Target, a bacterial deazaflavin-dependent oxidoreductase of the nitroreductase family: MKEEISRALKEDRTIDIITTGAKSGLPRKTEIWFHNLNGRIIICGTPGATGGKGNPKPRDWLANLKKNPAFIFCLKESINAELKARAVEIVDIQDRRDIMSAPETRWYRDQGNSVDDLVRFSPIVEVFFEE

Starting design, a 69-residue minibinder: PTDVRDLSDEEWDAFYARAEAAYDADPEAFGDLVRRRLGPLPKPTPDFVFNQYSAARLSRLYNLLFNGQ

In silico complex, binder last:
């Protein structure tokens, strides 16, 4: 991996992801943060709507990645680079708790979400690069 | 005022579409609205707002766009 990409993965935050639409099959570009947790590249967010008082539905970007885990990870802050990537949903409860309790993900707790809600309901994937 | 956690899937999609339309029509005005009414956040795009904001902040945006609140 090029030195500038490794540095961007440590220092940048705002990216675009290009996923394959779960229903349409068309490319979908989404602006999002990523977080580098000791070399683990994590994309996550807040829980979505519940349709009432039930469990939140998955975010569209997560639904897209669950159907087609291959996507393009677009660095755009310190450098511009498009990286072929695959996403794996983090489903293990302890791993989800470790991620959503980490210093790097403090934003989500600061928004007023309880850690328990984040662990249960937040969309969380880990990113693995193919190139 | 509406709590976005109570929205149906269809109402949620309409909310996102309304926010995208507002952003597309005037990105600077949308960004100003987000910053003034919802708080100082670094990225006022609809994708960032909908993924990174809490339900409480999203409920304020919903009520501004749909109820003028």
């Amino acid at each position: 991996m090029k030195e500038e990409i490794s540095r961007a993965l440590k220092e940048d935050r705002t990216i675009d992801i290009i996923t394959t639409g779960a229903k349409s099959g068309l490319p979908r570009k989404t602006e999002i943060w990523f977080h580098n947790l000791n070399g683990r590249i994590i994309i996550c967010g807040t829980p979505g709507a519940t349709g009432g008082k039930g469990n939140p539905k998955p975010r569209d970007w997560l639904a897209n990645l669950k159907k087609n885990p291959a996507f393009i990870f677009c660095l755009k802050e310190s450098i511009n680079a498009e990286l072929k990537a695959r996403a794996v949903e983090i489903v293990d409860i302890q791993d989800r708790r470790d991620i959503m309790s980490a210093p790097e993900t403090r934003w989500y707790r600061d928004q007023g979400n309880s850690v328990d809600d984040l662990v249960r309901f937040s969309p969380i994937v880990e990113v693995f690069f193919e190139e | 005022p509406t709590d976005v956690r109570d929205l149906s899937d269809e109402e949620w999609d309409a909310f996102y579409a309304r926010a995208e339309a507002a952003y597309d029509a005037d990105p600077e005005a949308f960004g100003d609205l987000v910053r003034r009414r919802l708080g100082p956040l670094p990225k006022p795009t609809p994708d960032f707002v909908f993924n990174q904001y809490s339900a409480a902040r999203l409920s304020r945006l919903y009520n501004l766009l749909f109820n003028g609140q």

The target site comprised strand residues including Thr30, Glu31, Ile32 and Trp33, loops spanning Gly45 to Arg59, and helical residues including Trp61, Trp107, Tyr108 and Gln111. All structures and binding outcomes were computed, and none was measured. Each candidate was made from the best design so far, termed the baseline, and compared with it.

## Candidate 1: R5E

Built from the starting design, the R5E variant was predicted to be the weaker binder. Binder loop residue Arg5 had hydrogen-bonded through its backbone to target Thr50 and Gly52. The variant could not be placed reliably, which those backbone contacts did not explain.

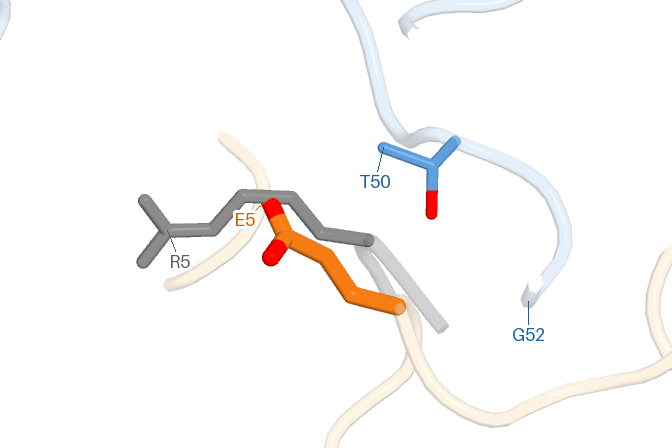
R5E beside target Thr50 and Gly52, with the old side chain gray, the new one orange and target residues blue. Throughout, dashed lines are the polar contacts of just the one model drawn; the text follows the consensus of the predictions, so the two can differ.

## Candidate 2: Q52H

After Q52H, the binder was predicted to hold about as tightly as the baseline, which was retained. In binder helix 3, histidine preserved glutamine's hydrogen bonds to target Trp107 and Tyr108 and added packing against Trp33 and Trp107. Binder Arg5, meanwhile, lost a hydrogen bond to target Thr50.

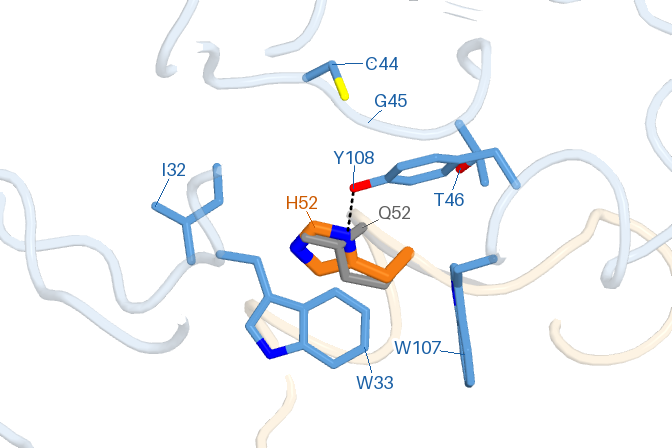
Q52H among target Trp33, Trp107 and Tyr108.

## Candidate 3: T45W

Evaluation of T45W gave a looser predicted binder than the baseline. Binder loop residue Thr45 had hydrogen-bonded to target Glu31. No dependable complex emerged, possibly because a bulky indole could not replace the small hydroxyl donor.

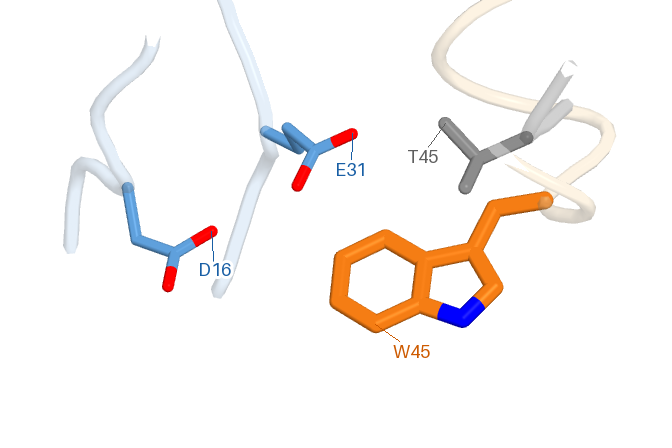
T45W near target Asp16 and Glu31.

## Candidate 4: T45K

The T45K variant was dropped, with worse predicted binding and an uncertain pose. Although lysine could in principle pair with target Glu31, the result suggested that a short hydroxyl side chain suited this position better than a long cation.

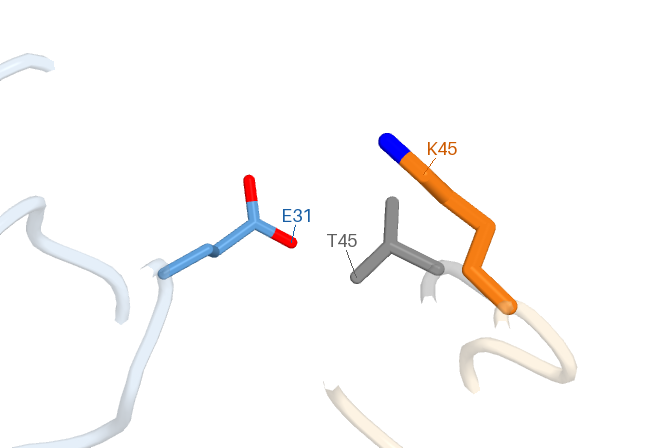
T45K beside target Glu31.

## Candidate 5: D47G

Built from the baseline, D47G was the weaker binder in the prediction and lacked a reliable placement. Asp47, in binder helix 3, had rested against target Thr30 and Glu31 and hydrogen-bonded to the Glu31 backbone. Glycine removed that side chain and may also have destabilized the helix.

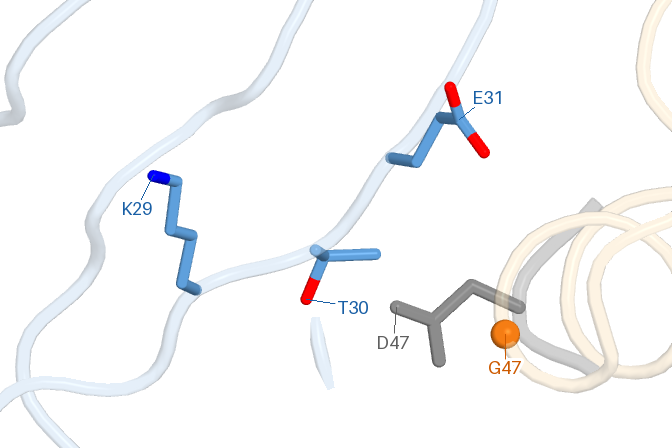
D47G alongside target Lys29, Thr30 and Glu31.

## Candidate 6: R5S, D6Y, L41W

After R5S, D6Y and L41W, the binder was expected to hold more loosely than the baseline. Among these binder loop residues, Arg5 had bonded to target Thr50 and Gly52, Asp6 had grazed Gly51 and Gly52, and Leu41 had leaned on Trp107. The new pose was uncertain, and no single edit could be blamed.

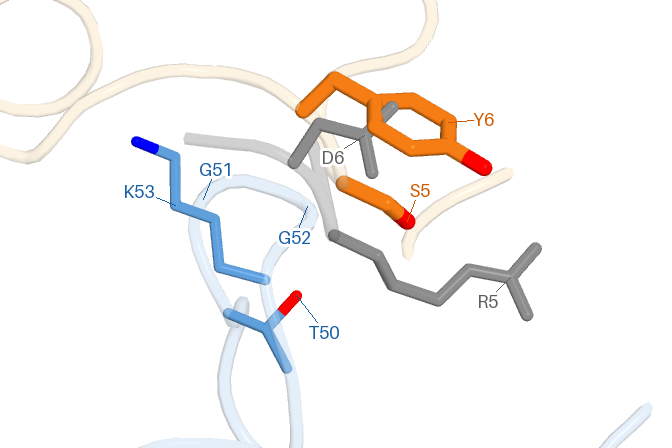
R5S and D6Y near target Thr50 through Lys53.

## Candidate 7: W12F

Evaluation of W12F yielded looser computed binding than the baseline. Trp12, in binder helix 1, had lain against target Ala49 and Lys57. The smaller ring may have covered that loop less well, though no trustworthy pose was available to confirm this.

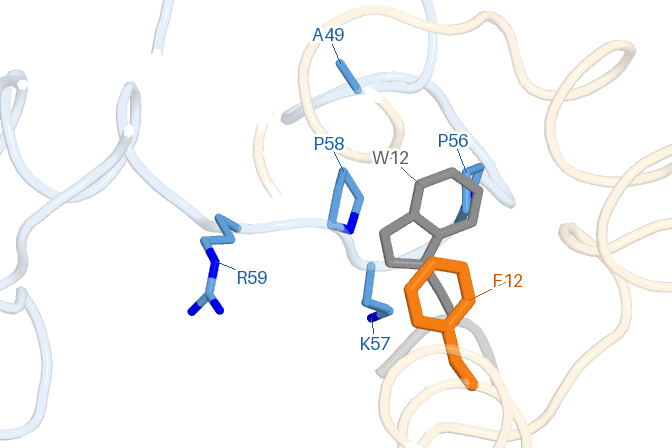
W12F near target Ala49, Lys57 and Arg59.

## Candidate 8: R57L

The R57L variant was set aside, being predicted to bind worse. Arg57, in binder helix 4, had hydrogen-bonded to target Gln111. The variant's placement was unresolved, and a hydrophobic side chain perhaps suited this polar edge poorly.

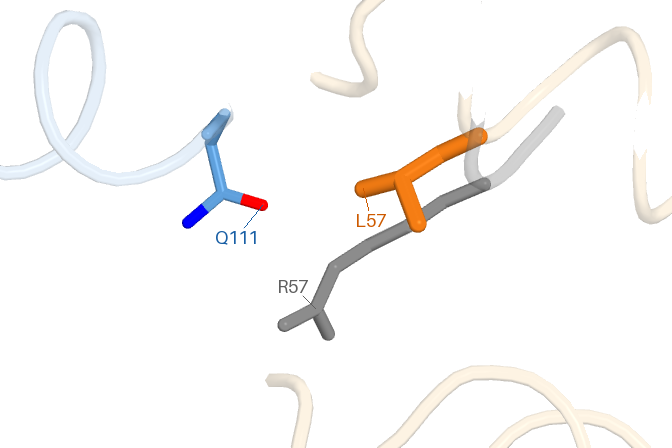
R57L beside target Gln111.

## Candidate 9: S54Y

Derived from the baseline, S54Y was modelled as the weaker binder, without a convincing pose. Binder loop residue Ser54 had nestled against target Gln111 and hydrogen-bonded to its backbone. Tyrosine was probably too large to reproduce that close fit.

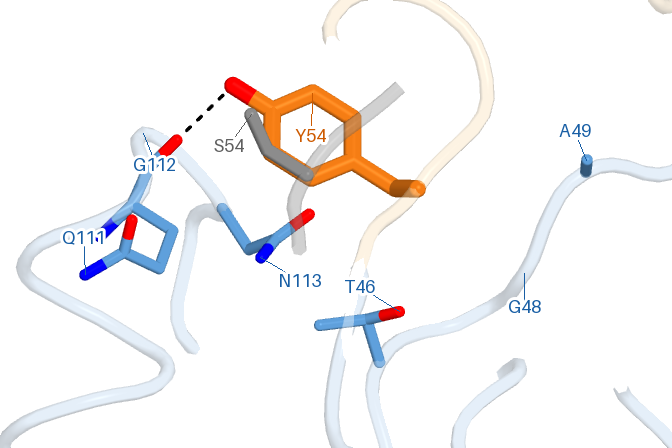
S54Y near target Thr46, Gln111 and Asn113.

## Candidate 10: F48L

After F48L, the binder was predicted to hold far more tightly, and it became the baseline. In binder helix 3, Phe48 had packed against target Trp33, whereas leucine contacted Glu31, Ile32 and Trp33. The smaller, branched side chain probably fitted the strand better than a rigid ring.

The pose also shifted. Binder Leu41 reached target Trp33, and binder Asp47 and Asn51 gained hydrogen bonds to target Thr30. In exchange, binder Pro42 left target Trp33, binder Lys43 lost its salt bridge to target Glu31, and binder Arg5 lost a bond to target Thr50.

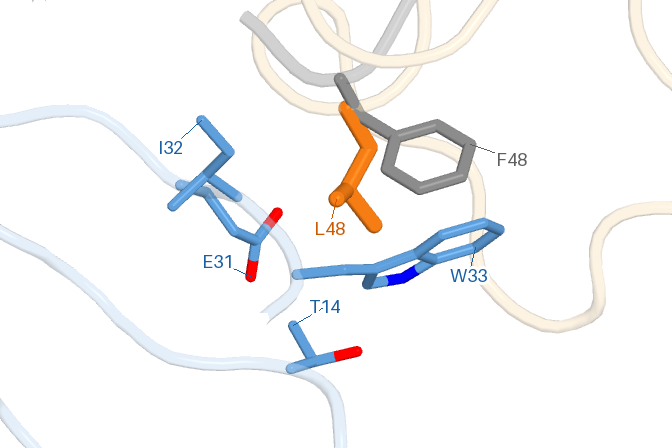
F48L with target Thr14, Glu31, Ile32 and Trp33.

## Candidate 11: R57T

Evaluation of R57T gave predicted binding about as tight as that of the baseline, which stood. In the shifted pose, binder Arg57 only skimmed target Asp110 and Gln111, and threonine likewise brushed Gln111. There was apparently little to lose.

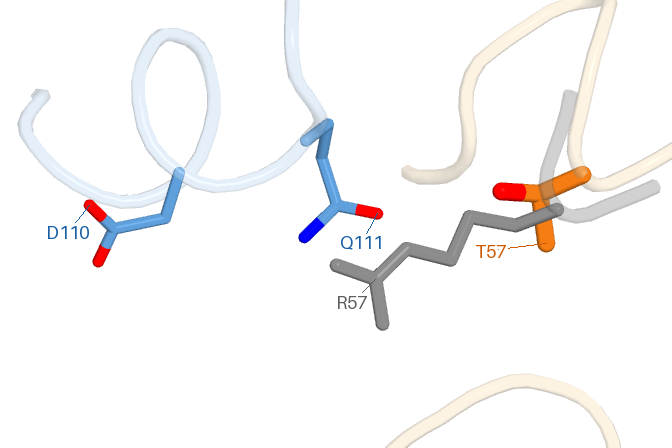
R57T near target Asp110 and Gln111.

## Candidate 12: R5L, W12R, F50N

The variant with R5L, W12R and F50N was rejected, with far worse predicted binding. Binder position 5 remained peripheral. Binder Arg12 packed against target Ala49 but lay near Lys57, suggesting charge repulsion. In binder helix 3, Asn50 hydrogen-bonded to target Arg59, which phenylalanine had only grazed.

Despite gains elsewhere, binder Asp47 and Asn51 lost their bonds to target Thr30, and binder Gln52 its bond to the target Trp33 backbone. The edits' individual effects could not be separated.

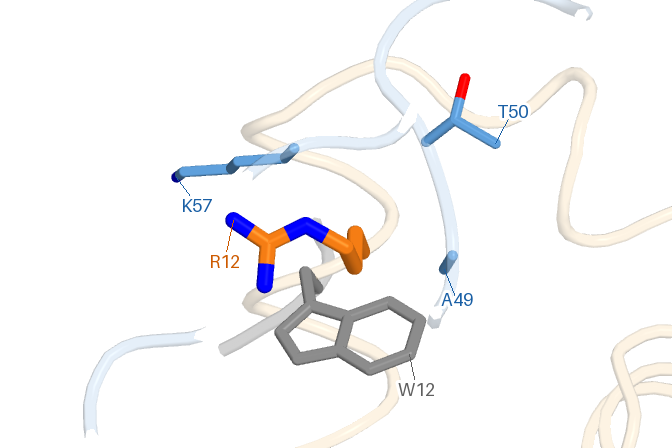
W12R near target Ala49, Thr50 and Lys57.

## Candidate 13: L41M

Built from the baseline, L41M was the stronger predicted binder and was carried forward. Binder Leu41 had contacted target Trp33, while methionine reached both Trp33 and Trp107. Its flexible chain and polarizable sulfur plausibly suited these aromatic rings.

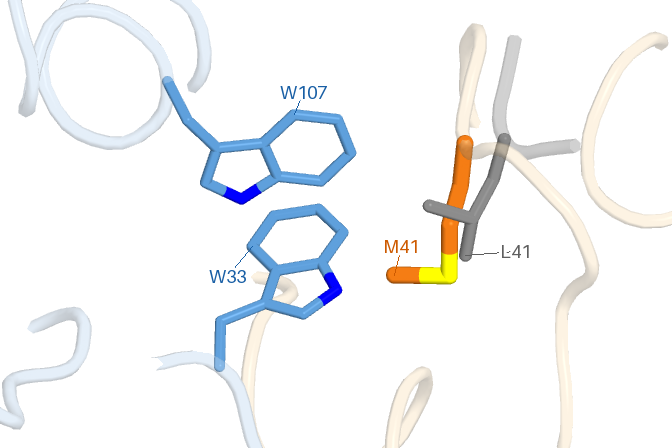
L41M with target Trp33 and Trp107.

## Candidate 14: Y16R, T45S, Q52H

After Y16R, T45S and Q52H, the binder was computed to hold more tightly, and all three edits entered the baseline. Position 16, in binder helix 1, had no consistent target contact before or after. Binder Ser45 kept the hydrogen bond to target Glu31 without threonine's packing. Binder His52 preserved glutamine's contacts and added packing against target Tyr108.

Binder Asn51 gained hydrogen bonds to target Cys44 and Thr46, while it and Asp47 lost those to target Thr30, and binder Leu48 left target Thr14. Q52H alone had been neutral in the starting design, and no single edit could be credited here.

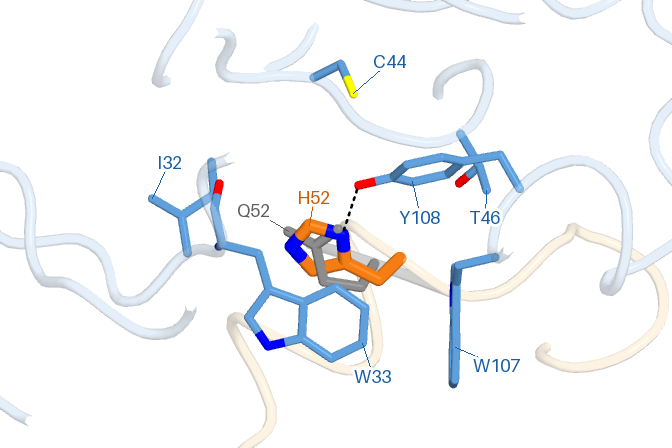
Q52H with target Trp33, Thr46, Trp107 and Tyr108.

## Candidate 15: D6V, L48R, N51S

Evaluation of D6V, L48R and N51S gave a far looser predicted binder than the baseline, with no credible pose. Binder Asp6 had been marginal, but Leu48 had covered target Glu31 through Trp33, and binder Asn51 had hydrogen-bonded to target Cys44, Thr46, Arg59 and Trp61. Burying a charge at 48 and shortening the side chain at 51 were both plausible causes, though neither was isolated.

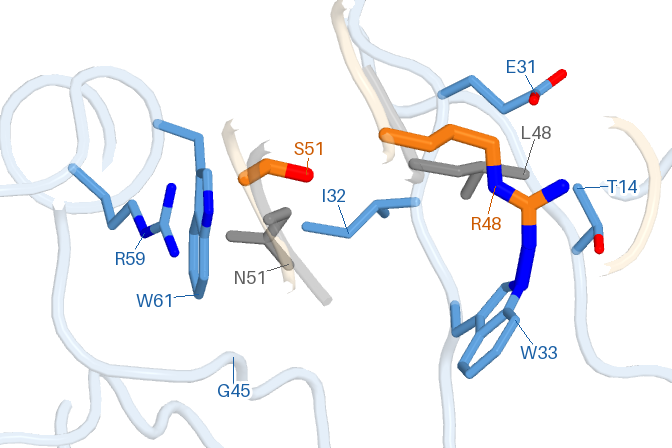
N51S and L48R near target Ile32, Trp33, Arg59 and Trp61.

## Candidate 16: R5Y

The R5Y variant brought no predicted gain or loss and was not adopted. Binder position 5 traded a backbone hydrogen bond to target Thr50 for packing against Ala49 and Lys53, while binder His52 lost its packing against target Tyr108. These changes may have offset one another.

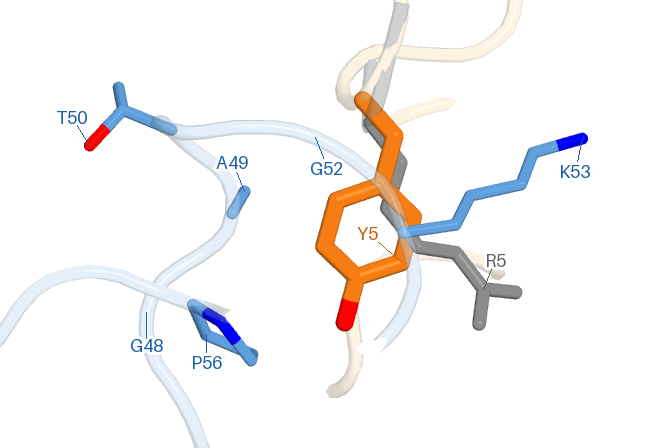
R5Y near target Ala49, Thr50 and Lys53.

## Best design and target preferences

Candidate 14 ranked best overall: PTDVRDLSDEEWDAFRARAEAAYDADPEAFGDLVRRRLGPMPKPSPDLVFNHYSAARLSRLYNLLFNGQ

It carried Y16R, L41M, T45S, F48L and Q52H, had a confidently modelled interface, and was predicted to bind far better than the starting design.

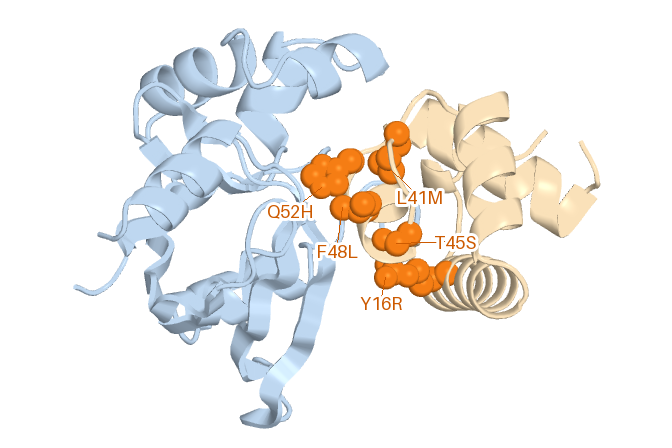
The final complex, with the target pale blue, the binder pale orange and side chains differing from the start as orange spheres.

The predictions favored an interface centered on binder helix 3. Leucine at 48 and methionine in the nearby loop at 41 suited the hydrophobic patch of target Ile32, Trp33 and Trp107. Binder Asp47 and Asn51 supplied hydrogen bonds to the target backbone, and histidine or glutamine at 52 bonded to target Tyr108. Around this core, the models favored small hydroxyl side chains at binder positions 45 and 54, facing target Glu31 and Gln111, and tryptophan at 12 against target Ala49.

The predictions disfavored large side chains at binder positions 45 and 54, glycine at 47, and phenylalanine at 12 or 48. Positions 5 and 57 tolerated tyrosine and threonine, respectively, in later baselines, but not glutamate and leucine in the starting design. Arginine at 12 or 48 also appeared unfavorable, although that evidence came only from combined edits.